# Side-chain requirements at an antibody interface with a KTSC domain

A protein surface that mixes aromatic rings, charged side chains and exposed backbone makes competing demands on a binder. Rings favor nonpolar company, charges need partners or water, and backbone groups form hydrogen bonds only at the proper distance and angle. The site considered here, on a KTSC domain-containing protein from Mesorhizobium sp., presents all of these to an antibody Fv. Every gain, loss or lack of effect described below is a computational estimate, as is every structure, and none has been measured.

Target sequence: MPSTSVRKTASDPERKVLSVWFVASGKRYEFEEVPPETFAAFTAAFAKGRFFNEHIRNRFRYRQVAAGNDAG

Starting Fv: VH: EVQLVESGGGLVQPGGSLRLSCAASGFTISDGSMHWVRQAPGKGLEWVARIIPYTGITRYADSVKGRFTISADTSKNTAYLQMNSLRAEDTAVYYCARNAPDDDELIGGPYYWGQGTLVTVSS VL: DIQMTQSPSSLSASVGDRVTITCRASQDITKGGSKSLAWYQQKPGKAPKLLIYWIDNLASGVPSRFSGSGSGTDFTLTISSLQPEDFATYYCQQYYSYQETFGQGTKVEIK

Backbone model:
């Protein structure tokens, strides 16, 4: 069962960017300089919101990306 | 309560060195990024450096690259700015700042700021 | 480095006035949909205070009379009805590039 706070994730290993879309806010963030093993661990995590708070939040530089880029 | 307390400022001659400290309390510096921002007397803000202690990644303004080094000691919950080859134009109040607030907002810029420490580079 | 140029450098205004401050980047800082621009307020002898982040998001505790907008190279901070506590210097900051630069500041003074 996916986390209610995280709608979608996507990774770009070449650019080391992890994208996260949040359900409640509708906002998308890109996390920068993320190691590839972190992508795999996040994909495999059962509780995406818990993984995000424990391993992603405040661990990497990030930016908010305008919602018009949702590939959905 | 989040606090950032800068120290180590003072008077130094051109070409000298000085190390600034930013002692953090109310949060763990490995959670977020730490910045140094300076302000020359009567002038605007100038970003100096950033460290992300979790990854160890650092970035510098061109004006200080090669002369200044930002670092973090997570065991002391303290960030540092080592300033070498100081010049008169480095005279400023140096602020440390943190990008993450304590309410879990994802913000991109420095949210918590210290009071600043004055560095004067003069003969 | 990406240079940030603010306009005007200073202005005089009265309580109740609508105030608009602009910030221009030397290159497009919204590529890829990026929103990495912030506004700060600073009063004499004090550290800066974050007002707006991600172009248009109001920081916690900041009054709703403050708003931000813009895209590409042009960004605006608006104060819809100036209050006595709003007389200060305002700075924009881009954090699009890894070298995160501030504008030179705009001083808002009592008329």
């Amino acid at each position: 069962m996916p986390s209610t706070s995280v709608r979608k994730t996507a990774s770009d290993p070449e650019r080391k960017v992890l994208s996260v879309w949040f359900v409640a806010s509708g906002k998308r963030y890109e996390f920068e300089e993320v190691p590839p093993e972190t992508f795999a661990a996040f994909t495999a995590a059962f509780a995406k919101g818990r993984f995000f708070n424990e391993h992603i939040r405040n661990r990497f530089r990030y930016r908010q990306v305008a919602a018009g880029n949702d590939a959905g | 309560e989040v606090q950032l307390v800068e120290s180590g400022g003072g008077l130094v001659q051109p070409g000298g060195s000085l190390r600034l400290s930013c002692a953090a309390s109310g949060f763990t510096i490995s959670d977020g990024s730490m910045h140094w921002v300076r302000q020359a007397p009567g002038k605007g803000l100038e970003w100096v450096a950033r460290i992300i202690p979790y990854t160890g990644i650092t970035r510098y303004a061109d004006s200080v690259k090669g002369r200044f080094t930002i670092s973090a000691d997570t065991s002391k919950n303290t960030a540092y700015l080592q300033m070498n080859s100081l010049r008169a134009e480095d005279t400023a109040v140096y602020y440390c700042a943190r990008n993450a607030p304590d309410d879990d907002e994802l913000i991109g810029g420095p949210y918590y700021w210290g009071q600043g420490t004055l560095v004067t580079v003069s003969s | 480095d990406i240079q940030m140029t603010q306009s005007p450098s200073s202005l005089s205004a009265s309580v109740g006035d609508r105030v608009t401050i602009t910030c221009r980047a030397s290159q497009d800082i919204t590529k890829g949909g990026s929103k990495s621009l912030a506004w700060y307020q600073q009063k004499p002898g004090k550290a800066p205070k974050l007002l707006i982040y991600w172009i248009d998001n109001l920081a916690s505790g900041v009054p709703s009379r403050f708003s931000g907008s813009g895209s590409g190279t042009d960004f605006t901070l608006t104060i819809s009805s100036l209050q006595p506590e709003d007389f200060a210097t305002y700075y924009c900051q881009q954090y699009y590039s890894y070298q995160e630069t501030f504008g030179q500041g705009t001083k808002v003074e009592i008329k």

Binder residues carry the prefix H: or L: for the heavy or light chain, and target residues carry none. Numbering runs sequentially along each chain and follows no antibody scheme. Each variant is made from, and compared with, the running best, which is initially the starting Fv.

In the starting model, CDR-H3 meets the aromatic strand residues F22, Y29 and Y62. CDR-H1, CDR-H2 and CDR-L3 gather around the loop from N58 to R61, with further contacts to E33, while CDR-L1 and CDR-L2 follow the target onward from Y62 to A66.

## CDR-H3 and the aromatic patch

The mutation H:L106Y replaces a leucine that rests against F22, Y29 and Y62. The variant ranks worse, and the starting Fv remains the running best. No reliable binding geometry emerges, so the contacts of the tyrosine cannot be read. Its ring could in principle suit these neighbors, but the hydroxyl adds length and needs a polar partner, which the patch may not supply.

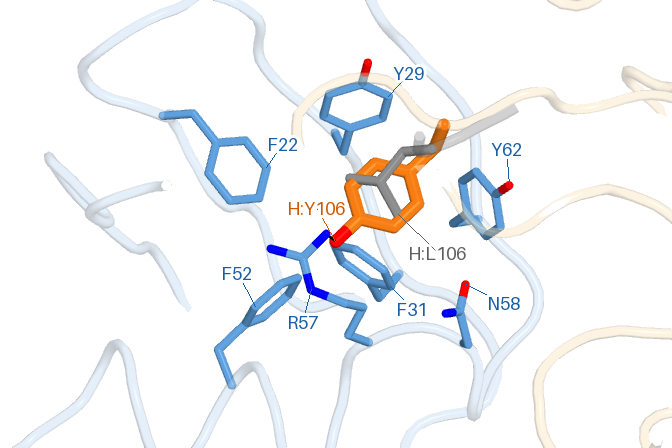
H:L106Y near F22, Y29, F52 and Y62, with the old side chain in gray, the new one in orange and target residues in blue. Here and below, any dashes link polar atoms that lie close in one sampled model; only those that persist from model to model count as bonds in the text.

H:L106F exchanges the same leucine, with its contacts to F22, Y29 and Y62, for phenylalanine. Predicted affinity increases, and this variant becomes the running best. The ring keeps the leucine's partners and also reaches R57 and the helix residue F52, probably because a broad nonpolar face fills the patch more completely. Since phenylalanine differs from tyrosine only by the hydroxyl, that group is the likely liability of the preceding variant.

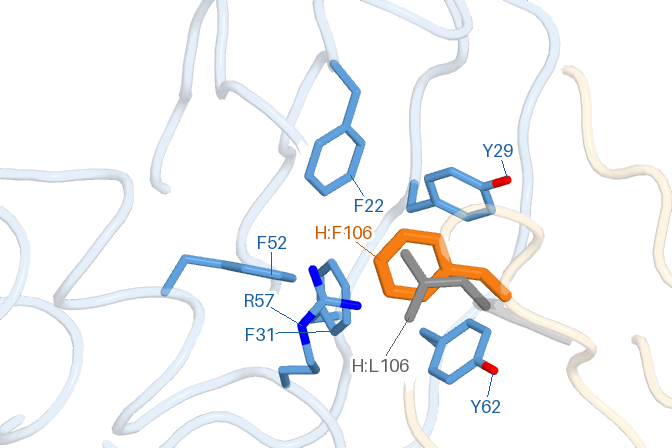
H:L106F among F22, Y29, F31, F52, R57 and Y62.

Two positions along, H:G108R puts arginine in place of a glycine that only grazes Y62. The mutation is predicted to be severely damaging and is discarded. The model cannot place this variant with confidence. Glycine takes up almost no room and allows backbone angles that other residues resist, so arginine may crowd the interface or distort the loop that presents H:F106.

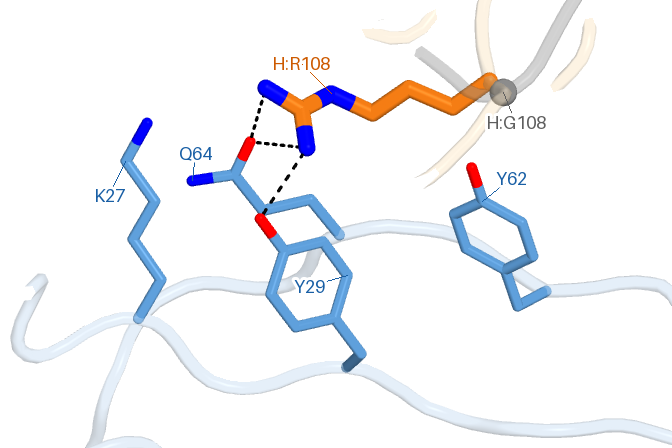
H:G108R with K27, Y29, Y62 and Q64.

H:D103K reverses the charge of a residue that forms a backbone hydrogen bond to R57. It is predicted to be tolerated, with no real gain, and aspartate stays. Lysine preserves the hydrogen bond, although H:F106 loses its contact with R57. That opposite charges fare alike beside an arginine suggests that this position contributes mainly through its main chain.

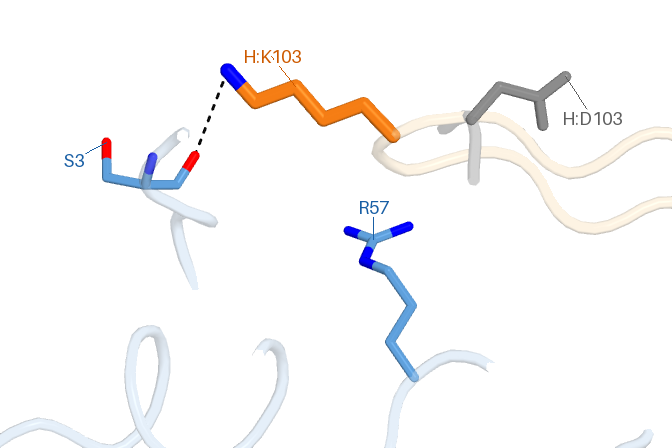
H:D103K beside S3 and R57.

## CDR-L3 beside R61

L:S97Y alters a serine whose link to the target is a backbone hydrogen bond with R61. This variant ranks far worse, leaving the running best unchanged. Its docking is too uncertain to interpret. One possibility is that the large ring cannot be housed without shifting CDR-L3, which addresses R61 through several residues.

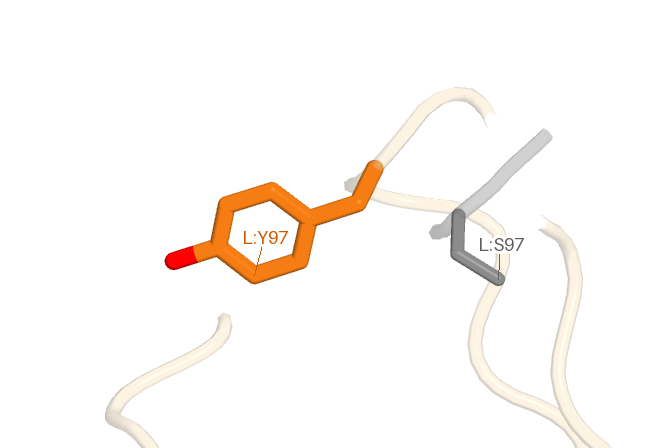
The site of L:S97Y, with no target residue near enough to be drawn.

L:S97A instead trims this serine, hydrogen-bonded to R61 through the backbone, to alanine. Predicted affinity is essentially unchanged, and serine is retained. The bond to R61 survives, and H:R50 now lies against R61 as well. The serine hydroxyl thus appears dispensable as long as the residue stays small.

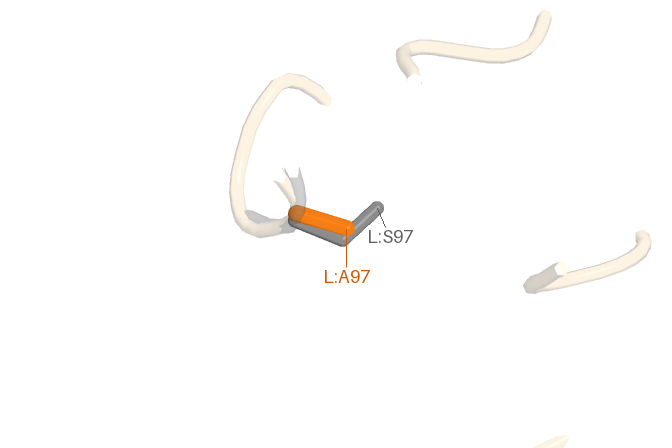
The site of L:S97A, where no target residue lies close enough to be shown.

## The CDR-H3 loop from F22 to N58

H:F106Q substitutes glutamine for the ring that contacts F22, Y29, F52, R57 and Y62. It is expected to reduce affinity sharply, so phenylalanine remains. No dependable model of the complex is obtained. A polar amide in this largely aromatic setting would probably give up hydrogen bonds to water while replacing little of the ring's packing.

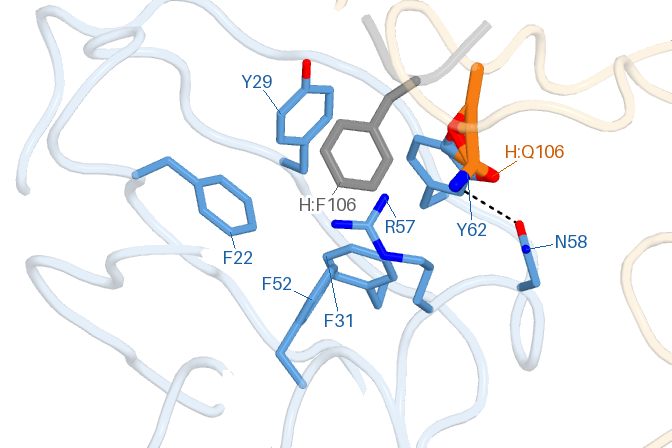
H:F106Q with surrounding residues including F22, Y29, F52, R57 and Y62.

H:F106I removes the same ring from the same partners but keeps the side chain nonpolar. The result ranks far worse than the running best and is set aside. Here too the bound arrangement is uncertain. Hydrophobicity alone seems insufficient: isoleucine is smaller than phenylalanine and, unlike leucine, branches next to the backbone, which may limit its reach into the patch.

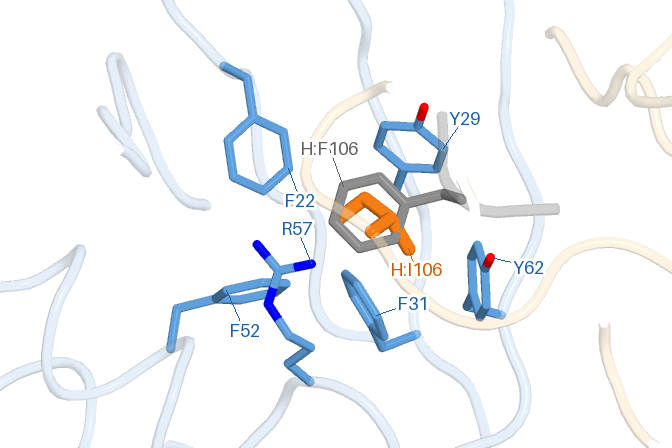
H:F106I among F22, Y29, F31, F52, R57 and Y62.

H:P101S changes a proline that makes only glancing contact with N58. The mutation is predicted to be advantageous and joins H:L106F in the running best. Serine forms a backbone hydrogen bond to N58, and the nearby H:N99 gains a hydrogen bond to Y62. Proline restricts the main chain and has no amide hydrogen, so its removal plausibly lets the loop settle into a better hydrogen-bonding geometry.

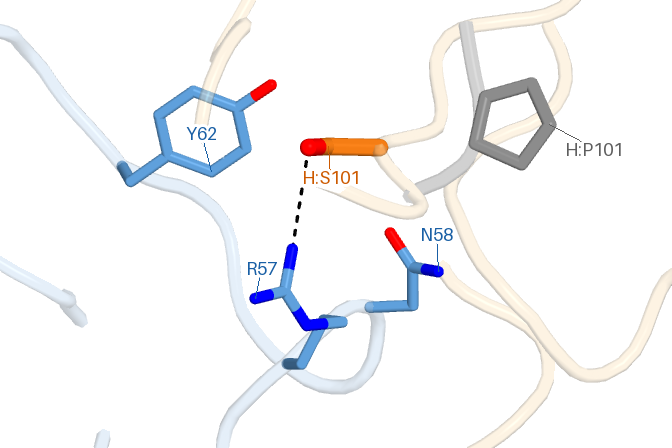
H:P101S near R57, N58 and Y62.

H:D104L replaces an aspartate that lightly brushes S3, T4, A24 and Y29. Predicted affinity decreases steeply, and the aspartate is kept. The variant has no trustworthy bound structure, and such faint original contacts do not explain so large a loss. The carboxylate may help to shape the loop or to complement the positive charge of R57, neither of which leucine could do in the same way.

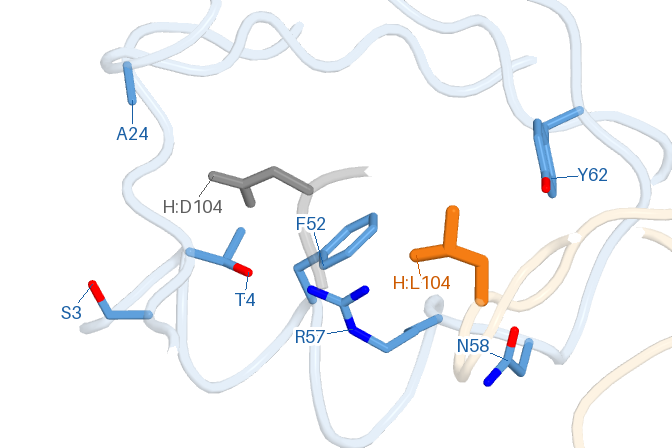
H:D104L laid onto the earlier design's pose, with S3, T4, A24, F52, R57, N58 and Y62.

## The CDR-L3 backbone and its neighbors

With L:S97N, the serine that makes a backbone hydrogen bond to R61 becomes asparagine. The change is predicted to be strongly damaging and is not adopted. The model leaves the variant's placement unresolved. Because alanine is tolerated while both tyrosine and asparagine fare badly, size is a more likely constraint here than polarity.

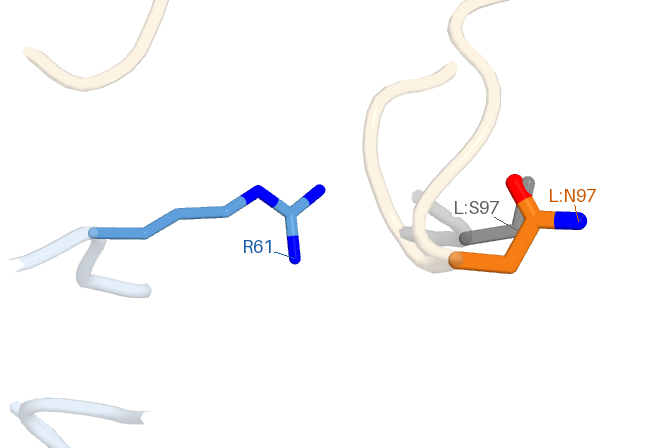
L:S97N laid onto the earlier design's pose, with R61.

L:Y95T shortens a tyrosine that also has a backbone hydrogen bond to R61. It is expected to enhance affinity and is carried forward into the running best. Threonine keeps that bond, and the differences appear elsewhere. H:R50 gains a salt bridge with E33, L:S34 a hydrogen bond to R63, and L:Y98 a hydrogen bond to E32. L:K35 is no longer close to the like charge of K27, while L:W54 loses its packing against Y29. The smaller side chain may allow the Fv to reseat in a way that improves its polar pairings.

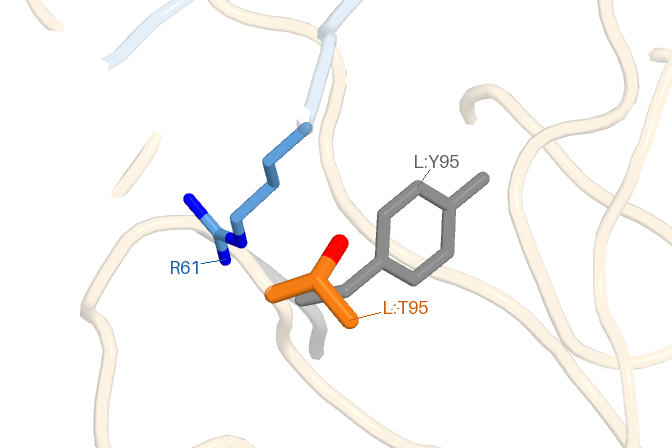
L:Y95T beside R61.

## Charged residues around the rim

In CDR-H2, H:I57R replaces an isoleucine lying against E33. The variant ranks about level with the running best, which stands. Arginine keeps the packing and adds a salt bridge to E33, but H:R50 loses its own bridge to that residue. H:I52 also gains contact with R59, and H:F106 a backbone hydrogen bond to Y29, without net benefit. As H:R59 already pairs with E33, another arginine may simply compete for the same carboxylate.

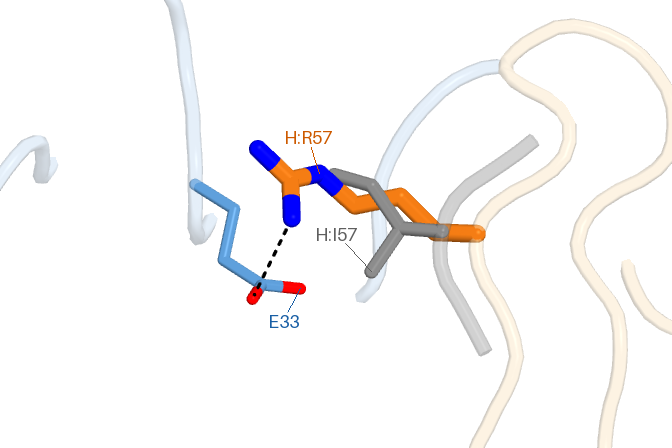
H:I57R beside E33.

L:K35R concerns a CDR-L1 lysine that packs against Q64 and hydrogen-bonds to it, including a bond between the two backbones. The effect on predicted affinity is neutral, so lysine remains. Arginine reproduces these interactions, while the distant H:D104 loses packing against T4. Either long, basic side chain seems adequate at this position.

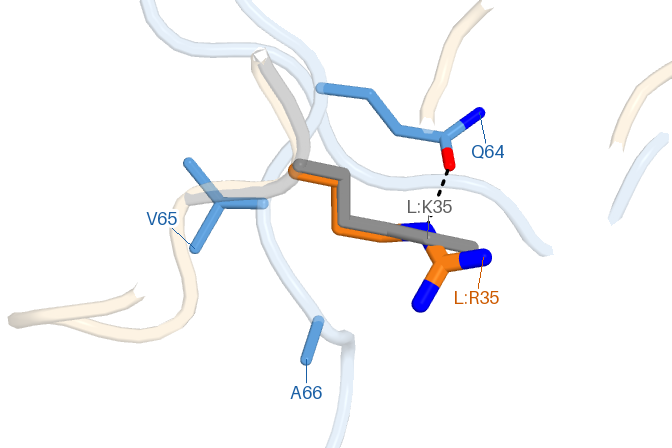
L:K35R alongside Q64, V65 and A66.

L:N57D introduces a negative charge in CDR-L2, where asparagine scarcely reaches K27. It ranks neither better nor worse and is not carried forward. Aspartate forms a salt bridge with K27, and L:W54 regains its contact with Y29. An ion pair at the edge of an interface often repays little more than the cost of displacing water, which may be the case here.

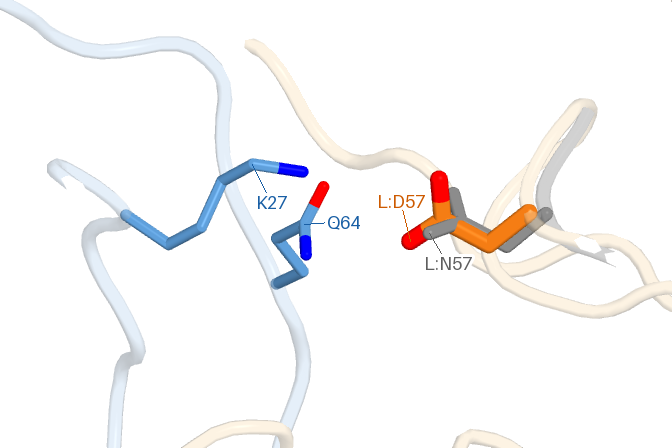
L:N57D with K27 and Q64.

## The assembled interface

The best design overall is H:P101S+H:L106F+L:Y95T. It ranks far better than the starting Fv, and its interface is predicted with confidence.

Final Fv: VH: EVQLVESGGGLVQPGGSLRLSCAASGFTISDGSMHWVRQAPGKGLEWVARIIPYTGITRYADSVKGRFTISADTSKNTAYLQMNSLRAEDTAVYYCARNASDDDEFIGGPYYWGQGTLVTVSS VL: DIQMTQSPSSLSASVGDRVTITCRASQDITKGGSKSLAWYQQKPGKAPKLLIYWIDNLASGVPSRFSGSGSGTDFTLTISSLQPEDFATYYCQQTYSYQETFGQGTKVEIK

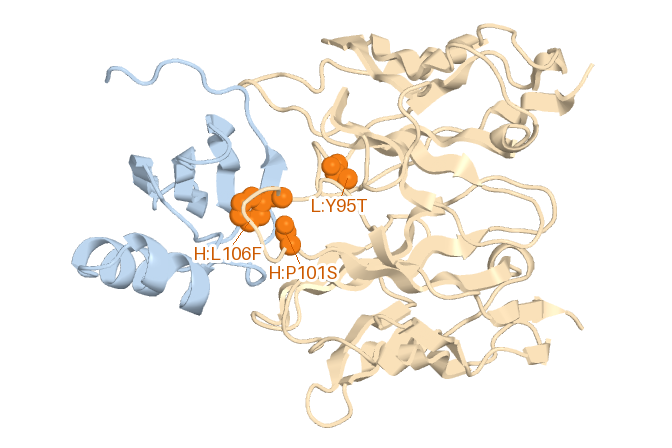
The final complex, with the target in pale blue, the binder in pale orange and the side chains that differ from the start as orange spheres.

The predictions favor a binder that fills the aromatic patch and matches the adjoining backbone. Of the residues tried at H:106, phenylalanine serves best, and in the final model it packs against F22, Y29, F31, F52, R57 and Y62. A hydroxyl on that ring, a polar amide and a beta-branched side chain are all disfavored. Around it, the predictions prefer serine to proline at H:101 and glycine to arginine at H:108. They also favor keeping H:D104, which in the final model forms a salt bridge with R57 and a hydrogen bond to T4.

Backbone hydrogen bonds run along the target from R57 to A66. R61 is a focal point, held by such bonds from L:T95 and L:S97, by packing from H:I52 and L:Y98, and by a salt bridge from L:E100. Compact side chains are favored in this part of CDR-L3: threonine over tyrosine at L:95, and serine or alanine at L:97, where anything larger is best avoided.

The rim retains complementary charges, with H:D31 facing R59 and both H:R50 and H:R59 facing E33. Further salt bridges from H:57 or L:57 bring no predicted gain, and the substitutions tried at H:103 and L:35 make little difference. On these predictions, the target rewards a well-fitted aromatic ring and well-placed loop backbones more than additional charge pairs.